Replacement by replacement: a minibinder against an Actinomycetes sulfurtransferase

The target is a sulfurtransferase from Actinomycetes, and the sequence shown may be one domain of it.

Target sequence: RALRGADEVGAGNAVVLDARAAGRYSGEHVLPTDIRSGHIPGARSAPWSENLTPDGTFLPADQLRARYRGLGVEDGADTVVYCGSGVTACHDLLALEHAGITGAALYPGSWSAWSADPSRRVATGEEPG

Starting design, the first reference: RKDIYLVLTFYKEDGKFFLDAEYYDRDVRLSRSFDLTPFSDDYPIDSEESIDNMVEEVRADSPNVSAEFERLSDDMYRIYIRFRNR

Modelled complex:
């Protein structure tokens, strides 16, 4: 329940959020270690650094809530967050908690595991795909 | 001394593999814990390569991000993540 695997993420039944920087999501910024670039098809860009004020603290809870609802997140619905390796996704997960949205799950394998499996499709650009 | 905004502790205990995620700022303290045991093969606690890759991924997200790694024991390590803005 707190965790999801690649099959569950790929099933298309949850709102999937990509916590990485927007250029990683679109595929415009490719790291040397990237096997493939882009994002999980259907995922929405939710960079973790955008949860913060200029001082580096969380935005007010009502602003965070509005942000995630604008990405399609709903109370009681399945939401899954991933990033490159499951680390910075935790920032989005805690921001969701601060916004009063509980029960969001982590995809621990994240982009690293997804993109390394040649049977998984990838998307590029700003559209979820 | 610097503010720490996200602290991730990975550890083994009683045959299980855990992640404790904690966020701190001046006004907010939050945490969640995960039993990663079903996914432990994706996070080998004794693999320096896997840990280095995680830290490198964090540093690559933004020029304003710093990440520091600390091994606390053979069974426990932490990643400290800060967002710095002028």
């Amino acid at each position: 329940r707190a965790l999801r695997g690649a099959d569950e993420v790929g099933a298309g039944n949850a709102v999937v959020l990509d916590a990485r920087a927007a250029g990683r999501y679109s595929g415009e910024h490719v790291l040397p270690t990237d096997i493939r670039s882009g994002h999980i098809p259907g995922a929405r860009s939710a960079p973790w650094s955008e949860n913060l004020t200029p001082d580096g603290t969380f935005l007010p809870a009502d602003q965070l809530r509005a942000r995630y609802r604008g990405l399609g997140v709903e109370d009681g619905a399945d939401t899954v967050v991933y990033c490159g390796s499951g680390v910075t996704a935790c920032h989005d997960l805690l921001a969701l908690e601060h916004a009063g949205i509980t029960g969001a799950a982590l995809y621990p394998g994240s982009w690293s595991a997804w993109s390394a499996d040649p049977s998984r499709r990838v998307a590029t650009g700003e559209e979820p795909g | 001394r610097k503010d720490i905004y996200l602290v991730l502790t990975f550890y083994k205990e009683d045959g299980k593999f855990f992640l404790d995620a904690e966020y701190y700022d001046r006004d907010v303290r939050l945490s969640r814990s995960f039993d990663l045991t079903p996914f432990s093969d994706d996070y080998p606690i004794d693999s320096e390569e896997s840990i280095d890759n995680m830290v490198e991924e964090v540093r690559a997200d933004s020029p304003n991000v710093s990440a520091e790694f600390e091994r606390l024991s053979d069974d426990m390590y932490r990643i400290y993540i800060r967002f710095r803005n002028r």

Every structure and every binding effect described here is computed; none has been measured.

1. The first variant carries Leu72 to Ile, in the binder's fourth strand. Leu72 has no steady contact with the target. The variant ranks level with the reference, which stays as it was. Ile72 makes no steady contact either. Swapping one aliphatic side chain for another of the same size, away from the target, probably leaves little to change.

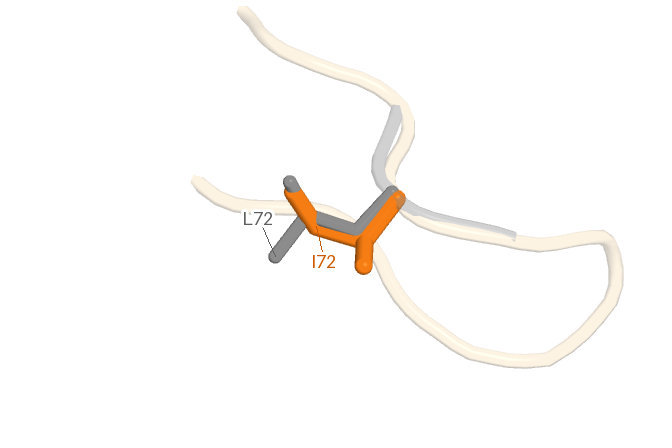
Close-up of Leu72 to Ile, with the old side chain gray and the new one orange; target residues are drawn in blue in this series, but none is close enough to appear here. These views use one predicted model apiece and draw its polar contacts as dashes; the text goes by what most predictions agree on, which may be fewer bonds.

2. Ile79 to Met is a replacement in the fifth strand, at another binder position without a steady target contact. The prediction separates this variant from the reference by next to nothing, and the reference is kept. Met79 only grazes the target's Val87, while the binder's Asn85 loses its hydrogen bond to the backbone of the target's Pro54. Both side chains at 79 are hydrophobic and sit at the margin, which may be why so little changes.

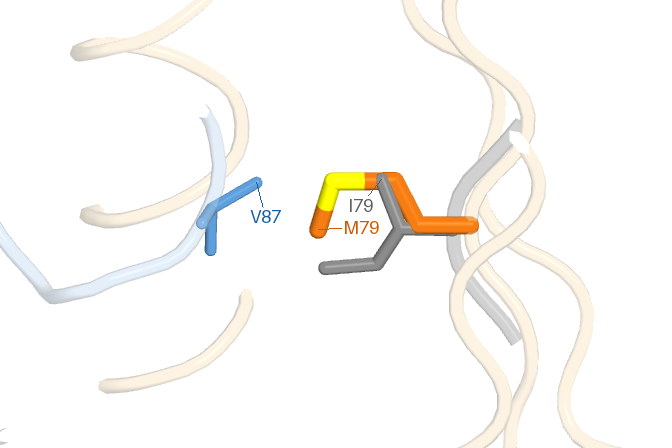
Close-up of Ile79 to Met, with the target's Val87.

3. Phe34, in the third strand, sits against the target's Ala2, Leu3, Leu93 and Leu106. Here it becomes Lys. The variant is expected to be a far weaker binder, so Phe34 stays in the reference. Lys34 holds none of those four contacts, and nearby the binder's Leu6 loses the target's His91. A likely reason is that a charged side chain suits this hydrophobic patch poorly.

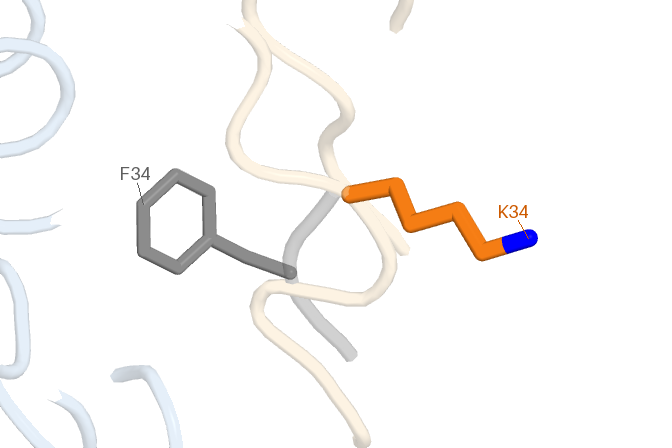
Close-up of Phe34 to Lys, with the old binder laid onto the new pose; no target residue is close enough to be drawn.

4. Two replacements come together: Arg32 to Val in the third strand, and Phe39 to Met in the loop that follows. Arg32 lies along the target's Leu94 and Glu97, forms a salt bridge with Glu97 and hydrogen-bonds to the backbone of Ala104. Phe39 covers the target's Leu3, Arg4, Gly5 and Pro108. The pair comes out behind the reference in the prediction and is not carried forward. Val32 keeps only Leu94, whereas Met39 keeps all four of its neighbors. The lost charge pairing could account for the drop, but the two effects cannot be separated here.

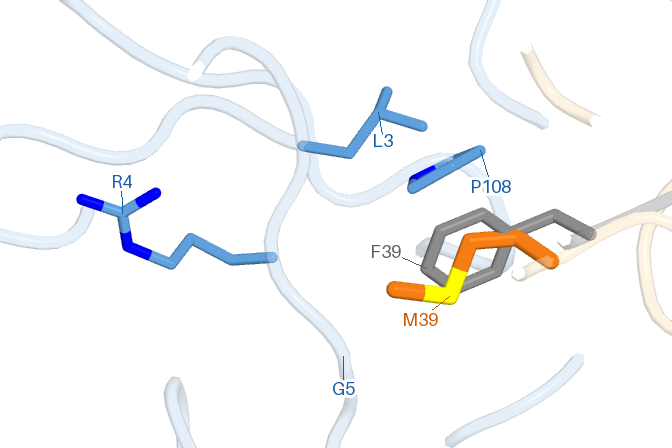
Close-up of Phe39 to Met, with the target's Leu3, Arg4, Gly5 and Pro108.

5. Asp35, at the end of the third strand, makes only slight contact with the target's Leu3. The replacement is Asp35 to Met. This variant ranks far lower, and Asp35 remains. Met35 settles against the target's Leu93, but the whole binder shifts: Leu8 loses Val87 and Cys90, and Ala21 also loses Cys90. Perhaps a hydrophobic side chain at this position favors a different placement, at the expense of established contacts.

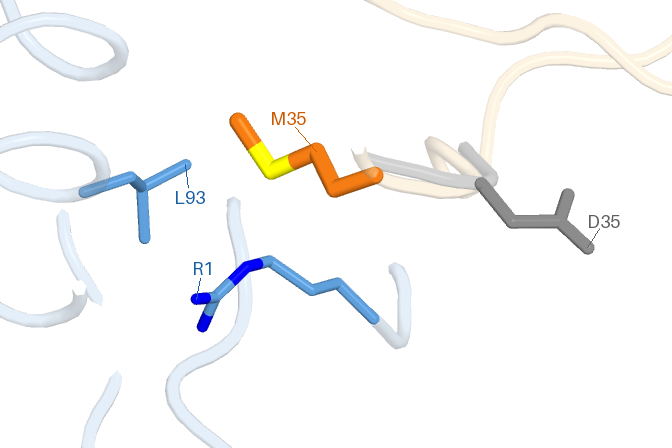
Close-up of Asp35 to Met, with the old binder laid onto the new pose and the target's Arg1 and Leu93.

6. In the fourth strand, Val65 rests on the target's Trp48. The variant shortens it, Val65 to Ala. Its predicted binding is about equal to the reference's, which does not change. Ala65 still meets Trp48. Elsewhere, the binder's Asp61 gains a salt bridge with the target's Arg24, while Val58 loses Val87 and Thr88. A small hydrophobic side chain seems to be enough here.

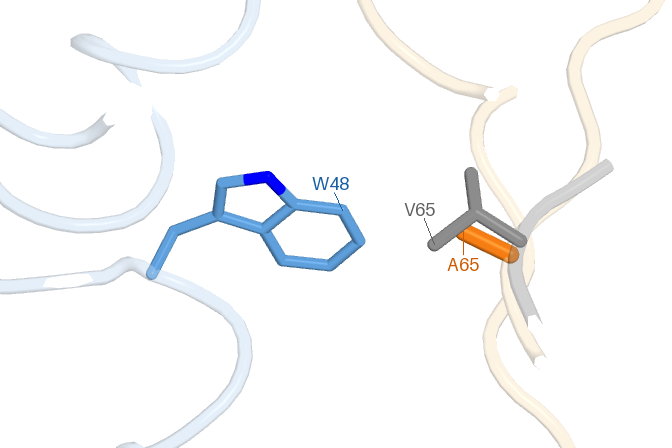
Close-up of Val65 to Ala, with the target's Trp48.

7. Glu22 to Ala removes a charge from the second strand, where Glu22 just reaches the target's Leu94. No real difference from the reference emerges, and Glu22 is retained. Ala22 meets Leu94 just as lightly. The charge had no partner on the target, so its loss probably costs little.

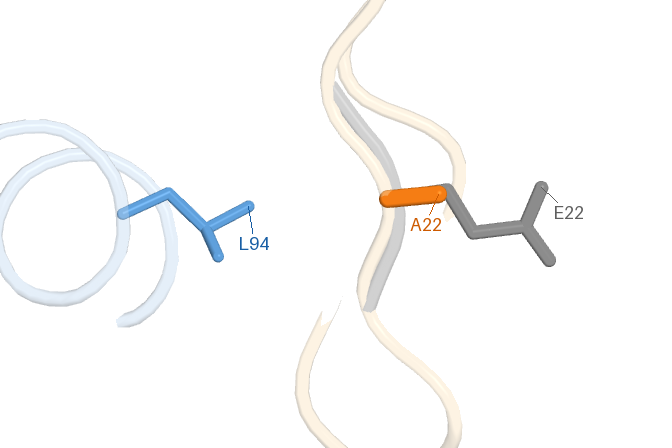
Close-up of Glu22 to Ala, with the target's Leu94.

8. This variant joins Tyr5 to Arg, in the first strand, with Phe34 to Gly, in the third. Tyr5 sits on the target's Gly56; Phe34 fills the patch of Ala2, Leu3, Leu93 and Leu106. Predicted binding falls a long way below the reference, and neither replacement is kept. Arg5 and Gly34 both lack steady target contacts, and Tyr23 gives up its hydrogen bond to the backbone of Phe58. Gly has no side chain to fill the patch, which agrees with the earlier loss with Lys34, but the share due to Arg5 remains unknown.

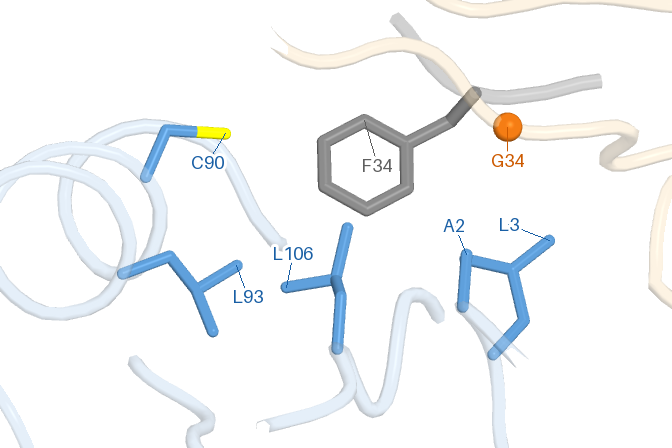
Close-up of Phe34 to Gly, with the target's Ala2, Leu3, Cys90, Leu93 and Leu106.

9. Glu57 to Ile, in the first helix, is paired with Ile81 to Lys, in the fifth strand. Glu57 forms a salt bridge with the target's Arg24 and touches Gly84, although the target's like-charged Asp34 is close by. Ile81 rests on the target's Trp48. The variant is expected to bind more weakly than the reference, which is kept. Ile57 touches Gly84 and Ser85 but cannot pair with Arg24; Asp61 takes up that salt bridge instead. Lys81 loses Trp48 and merely skims Thr88. Either loss, of a charge pair or of a hydrophobic contact, may contribute.

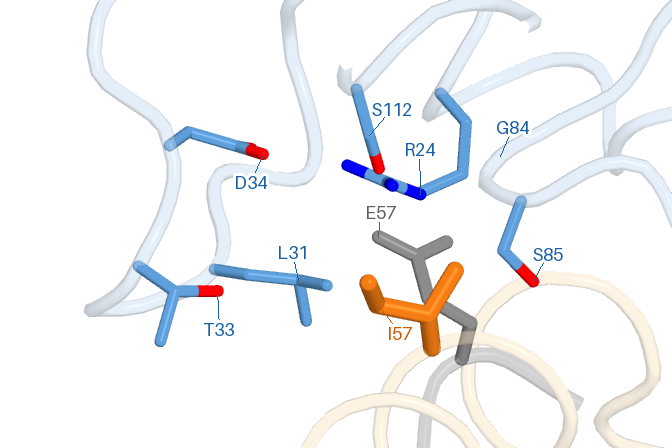
Close-up of Glu57 to Ile, with the target's Arg24, Leu31, Thr33, Asp34, Gly84, Ser85 and Ser112.

10. Two neighboring strands change at once, with Ala21 to Gly and Leu30 to Phe. Ala21 sits on the target's Cys90, and Leu30 covers Phe58, Leu94 and His98. The variant comes out far behind in the prediction, so Ala21 and Leu30 stay. Gly21 loses Cys90, and Phe30 keeps Phe58 and His98 but not Leu94. The binder's Tyr23 and Val28 also lose contacts, with Leu94 and His98 respectively. Less hydrophobic contact is a plausible cause, though the two replacements cannot be told apart.

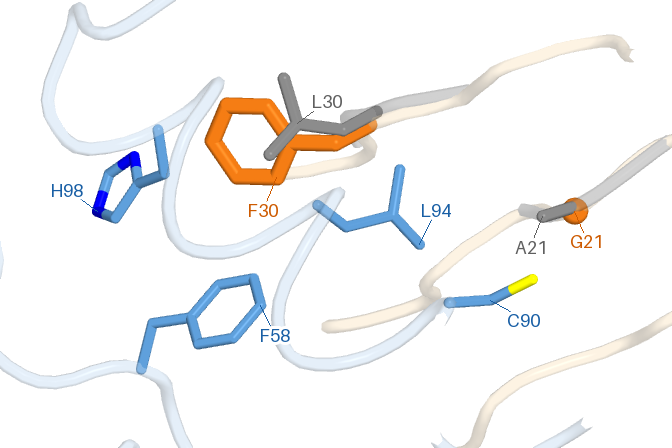
Close-up of Leu30 to Phe and Ala21 to Gly, with the target's Phe58, Cys90, Leu94 and His98.

11. Tyr23, in the second strand, hydrogen-bonds to the backbone of the target's Phe58 and also lies against Phe58 and Leu94. It is replaced here: Tyr23 to Met. This variant ranks lower than the reference, and Tyr23 stays. Met23 touches Phe58, His91 and Leu94, so hydrophobic contact is not what is missing. The hydrogen bond is, since Met has no hydroxyl group, and that is the likelier explanation.

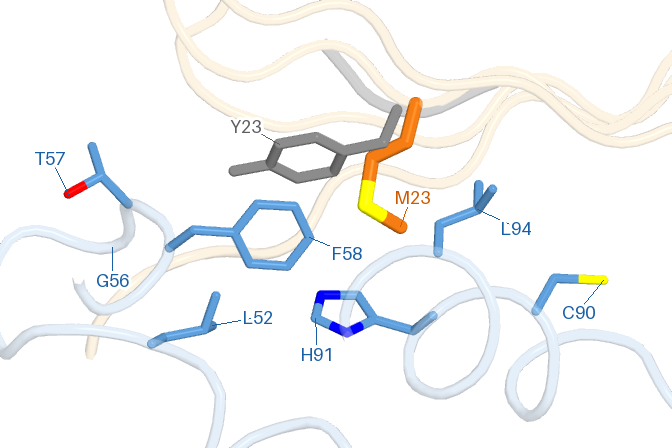
Close-up of Tyr23 to Met, with the target's Leu52, Gly56, Thr57, Phe58, Cys90, His91 and Leu94.

12. Phe39 to Trp brings a larger aromatic ring system to the loop position that covers the target's Leu3, Arg4, Gly5 and Pro108. The prediction calls it even, and Phe39 is retained. Trp39 keeps Leu3, Arg4 and Pro108 but gives up Gly5. Both side chains are broad and aromatic, which may be why one can stand in for the other.

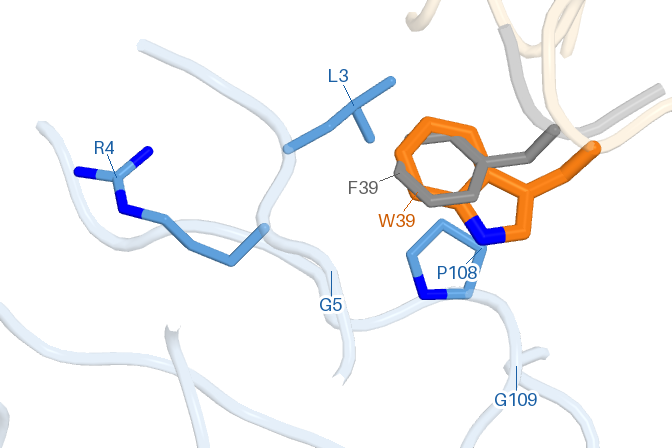
Close-up of Phe39 to Trp, with the target's Leu3, Arg4, Gly5, Pro108 and Gly109.

13. Near the binder's C-terminal end, Asn85 touches the target's Pro54 and hydrogen-bonds to its backbone. The replacement is Asn85 to Asp. Predicted binding is essentially unchanged, and the reference keeps Asn85. Asp85 has no steady target contact, so the contacts at this edge appear to add little.

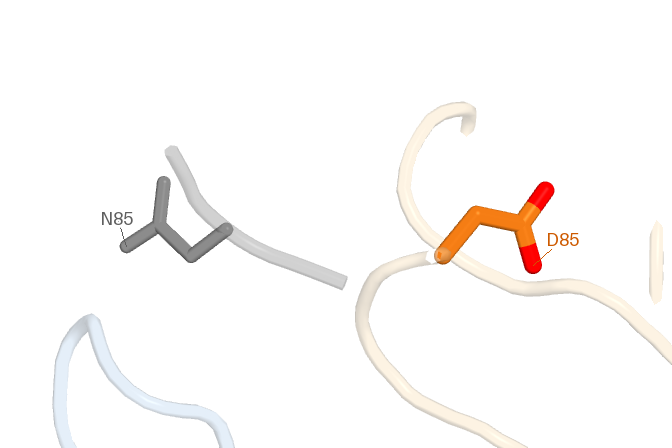
Close-up of Asn85 to Asp, with the old binder laid onto the new pose; no target residue is close enough to be drawn.

14. Leu6 to Phe places an aromatic ring in the first strand, where Leu6 rests on the target's His91. The variant ranks higher than the reference and becomes the new one, so Phe6 is carried forward. Phe6 reaches Thr88 and Cys90 as well as His91, while Tyr23 loses its contact with Leu94. The larger hydrophobic side chain probably helps by covering more of the target.

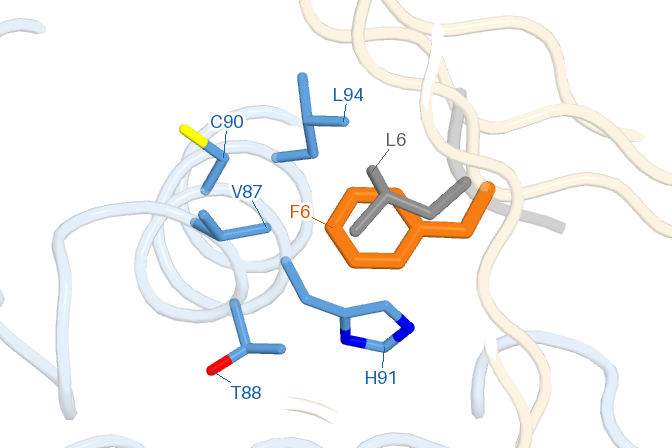
Close-up of Leu6 to Phe, with the target's Val87, Thr88, Cys90, His91 and Leu94.

15. On top of Phe6, two loop positions change: Ile4 to Pro and Leu36 to Ile. Ile4 touches the target's Gly56 and Thr57; Leu36 touches Leu3 and Pro108. The pair is expected to be a stronger binder than the reference, and both replacements are carried forward. Pro4 keeps its two neighbors, and Ile36 keeps only Leu3. Asp25 gains a hydrogen bond to the backbone of Phe58, and Asp42 now meets Pro108, while Phe34 loses Leu106. Pro is the more rigid residue, which may help in a loop, but neither replacement can be credited alone.

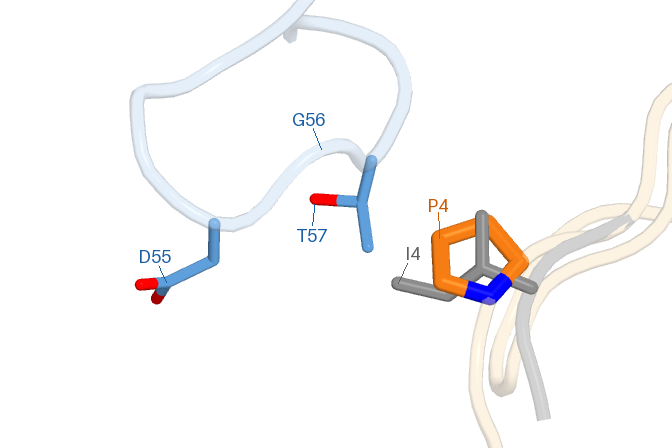
Close-up of Ile4 to Pro, with the target's Asp55, Gly56 and Thr57.

16. Phe39 changes again, this time to Leu. In the current reference it still covers the target's Leu3, Arg4, Gly5 and Pro108. The variant comes out behind, and Phe39 stays. Leu39 keeps Leu3 and Pro108 but loses Arg4 and Gly5, and Asp42 loses Pro108. Leu is smaller and not aromatic, so it probably covers this surface less well than Phe or Trp.

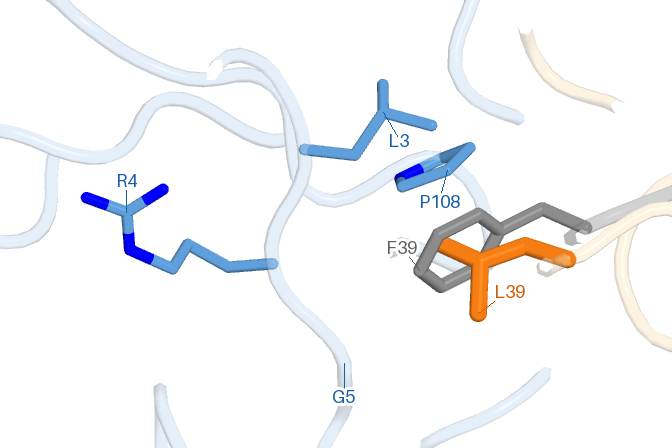
Close-up of Phe39 to Leu, with the target's Leu3, Arg4, Gly5 and Pro108.

17. Leu8, in the first strand, sits against the target's Val87 and Cys90. It is replaced by another hydrophobic residue, Leu8 to Met. Predicted binding is weaker than the reference's, so Leu8 remains. Met8 keeps both neighbors, but Asp25 loses its hydrogen bond to the backbone of Phe58. That loss may contribute; the contacts at position 8 itself do not explain the result.

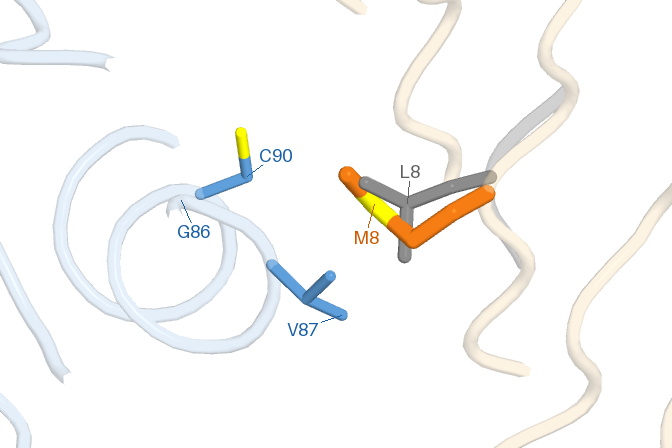
Close-up of Leu8 to Met, with the target's Gly86, Val87 and Cys90.

18. Tyr23 to Phe is combined with Ser62 to Asn, in a loop. Tyr23 lies on the target's Phe58 and hydrogen-bonds to its backbone; Ser62 has no steady target contact. The variant ranks lower, and the reference stands. Phe23 touches Leu52 and Phe58 without the hydrogen bond, Asn62 just meets Ser49, and Arg32 no longer lies against Leu94 and Glu97. The missing hydroxyl group is a likely factor, as it was with Met23, though Asn62 may also play a part.

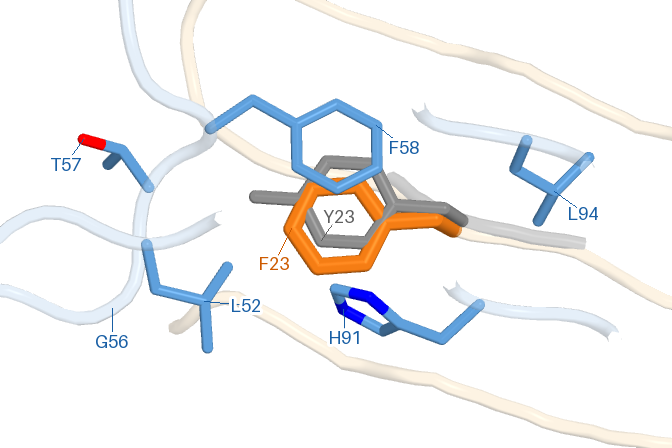
Close-up of Tyr23 to Phe, with the target's Leu52, Gly56, Thr57, Phe58, His91 and Leu94.

The best design overall is the reference from the fifteenth variant, which carries Phe6, Pro4 and Ile36. It is predicted to bind better than the starting design.

Final design: RKDPYFVLTFYKEDGKFFLDAEYYDRDVRLSRSFDITPFSDDYPIDSEESIDNMVEEVRADSPNVSAEFERLSDDMYRIYIRFRNR

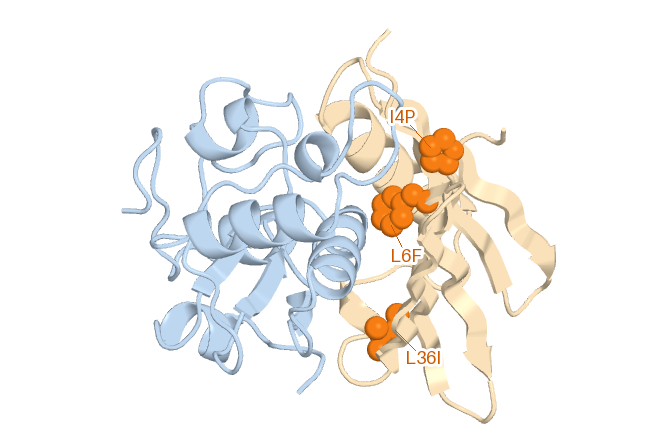
The whole final complex, with the target pale blue, the binder pale orange and the side chains that differ from the start shown as orange spheres.

What this target wants from a binder

The predictions favor a hydrophobic center with polar contacts around it. Position 34 needs a large hydrophobic side chain such as Phe against the target's Ala2, Leu3 and Leu93; Lys is heavily penalized there, and Gly fares badly in a pair. Position 39 favors a broad aromatic, Phe or Trp, over Leu. Phe is preferred to Leu at position 6, near Thr88, Cys90 and His91, while Leu is preferred to Met at position 8. Ala21 and Leu30 are best kept, though they changed only together.

Position 23 wants Tyr, whose hydrogen bond to the backbone of Phe58 is missing in both weaker replacements. Arg32 opposite Glu97 and Glu57 opposite Arg24 look like sound charge pairings, but each was replaced only alongside another residue. Pro4 and Ile36 are favored as a pair.

The main things to avoid are charge or empty space in the patch around Leu3 and Leu93, and a hydrophobic residue in place of Asp35, which shifts the whole binder. Positions 22, 65, 72, 79 and 85 tolerated the single replacements made there, so they offer freedom but, so far, no predicted gain.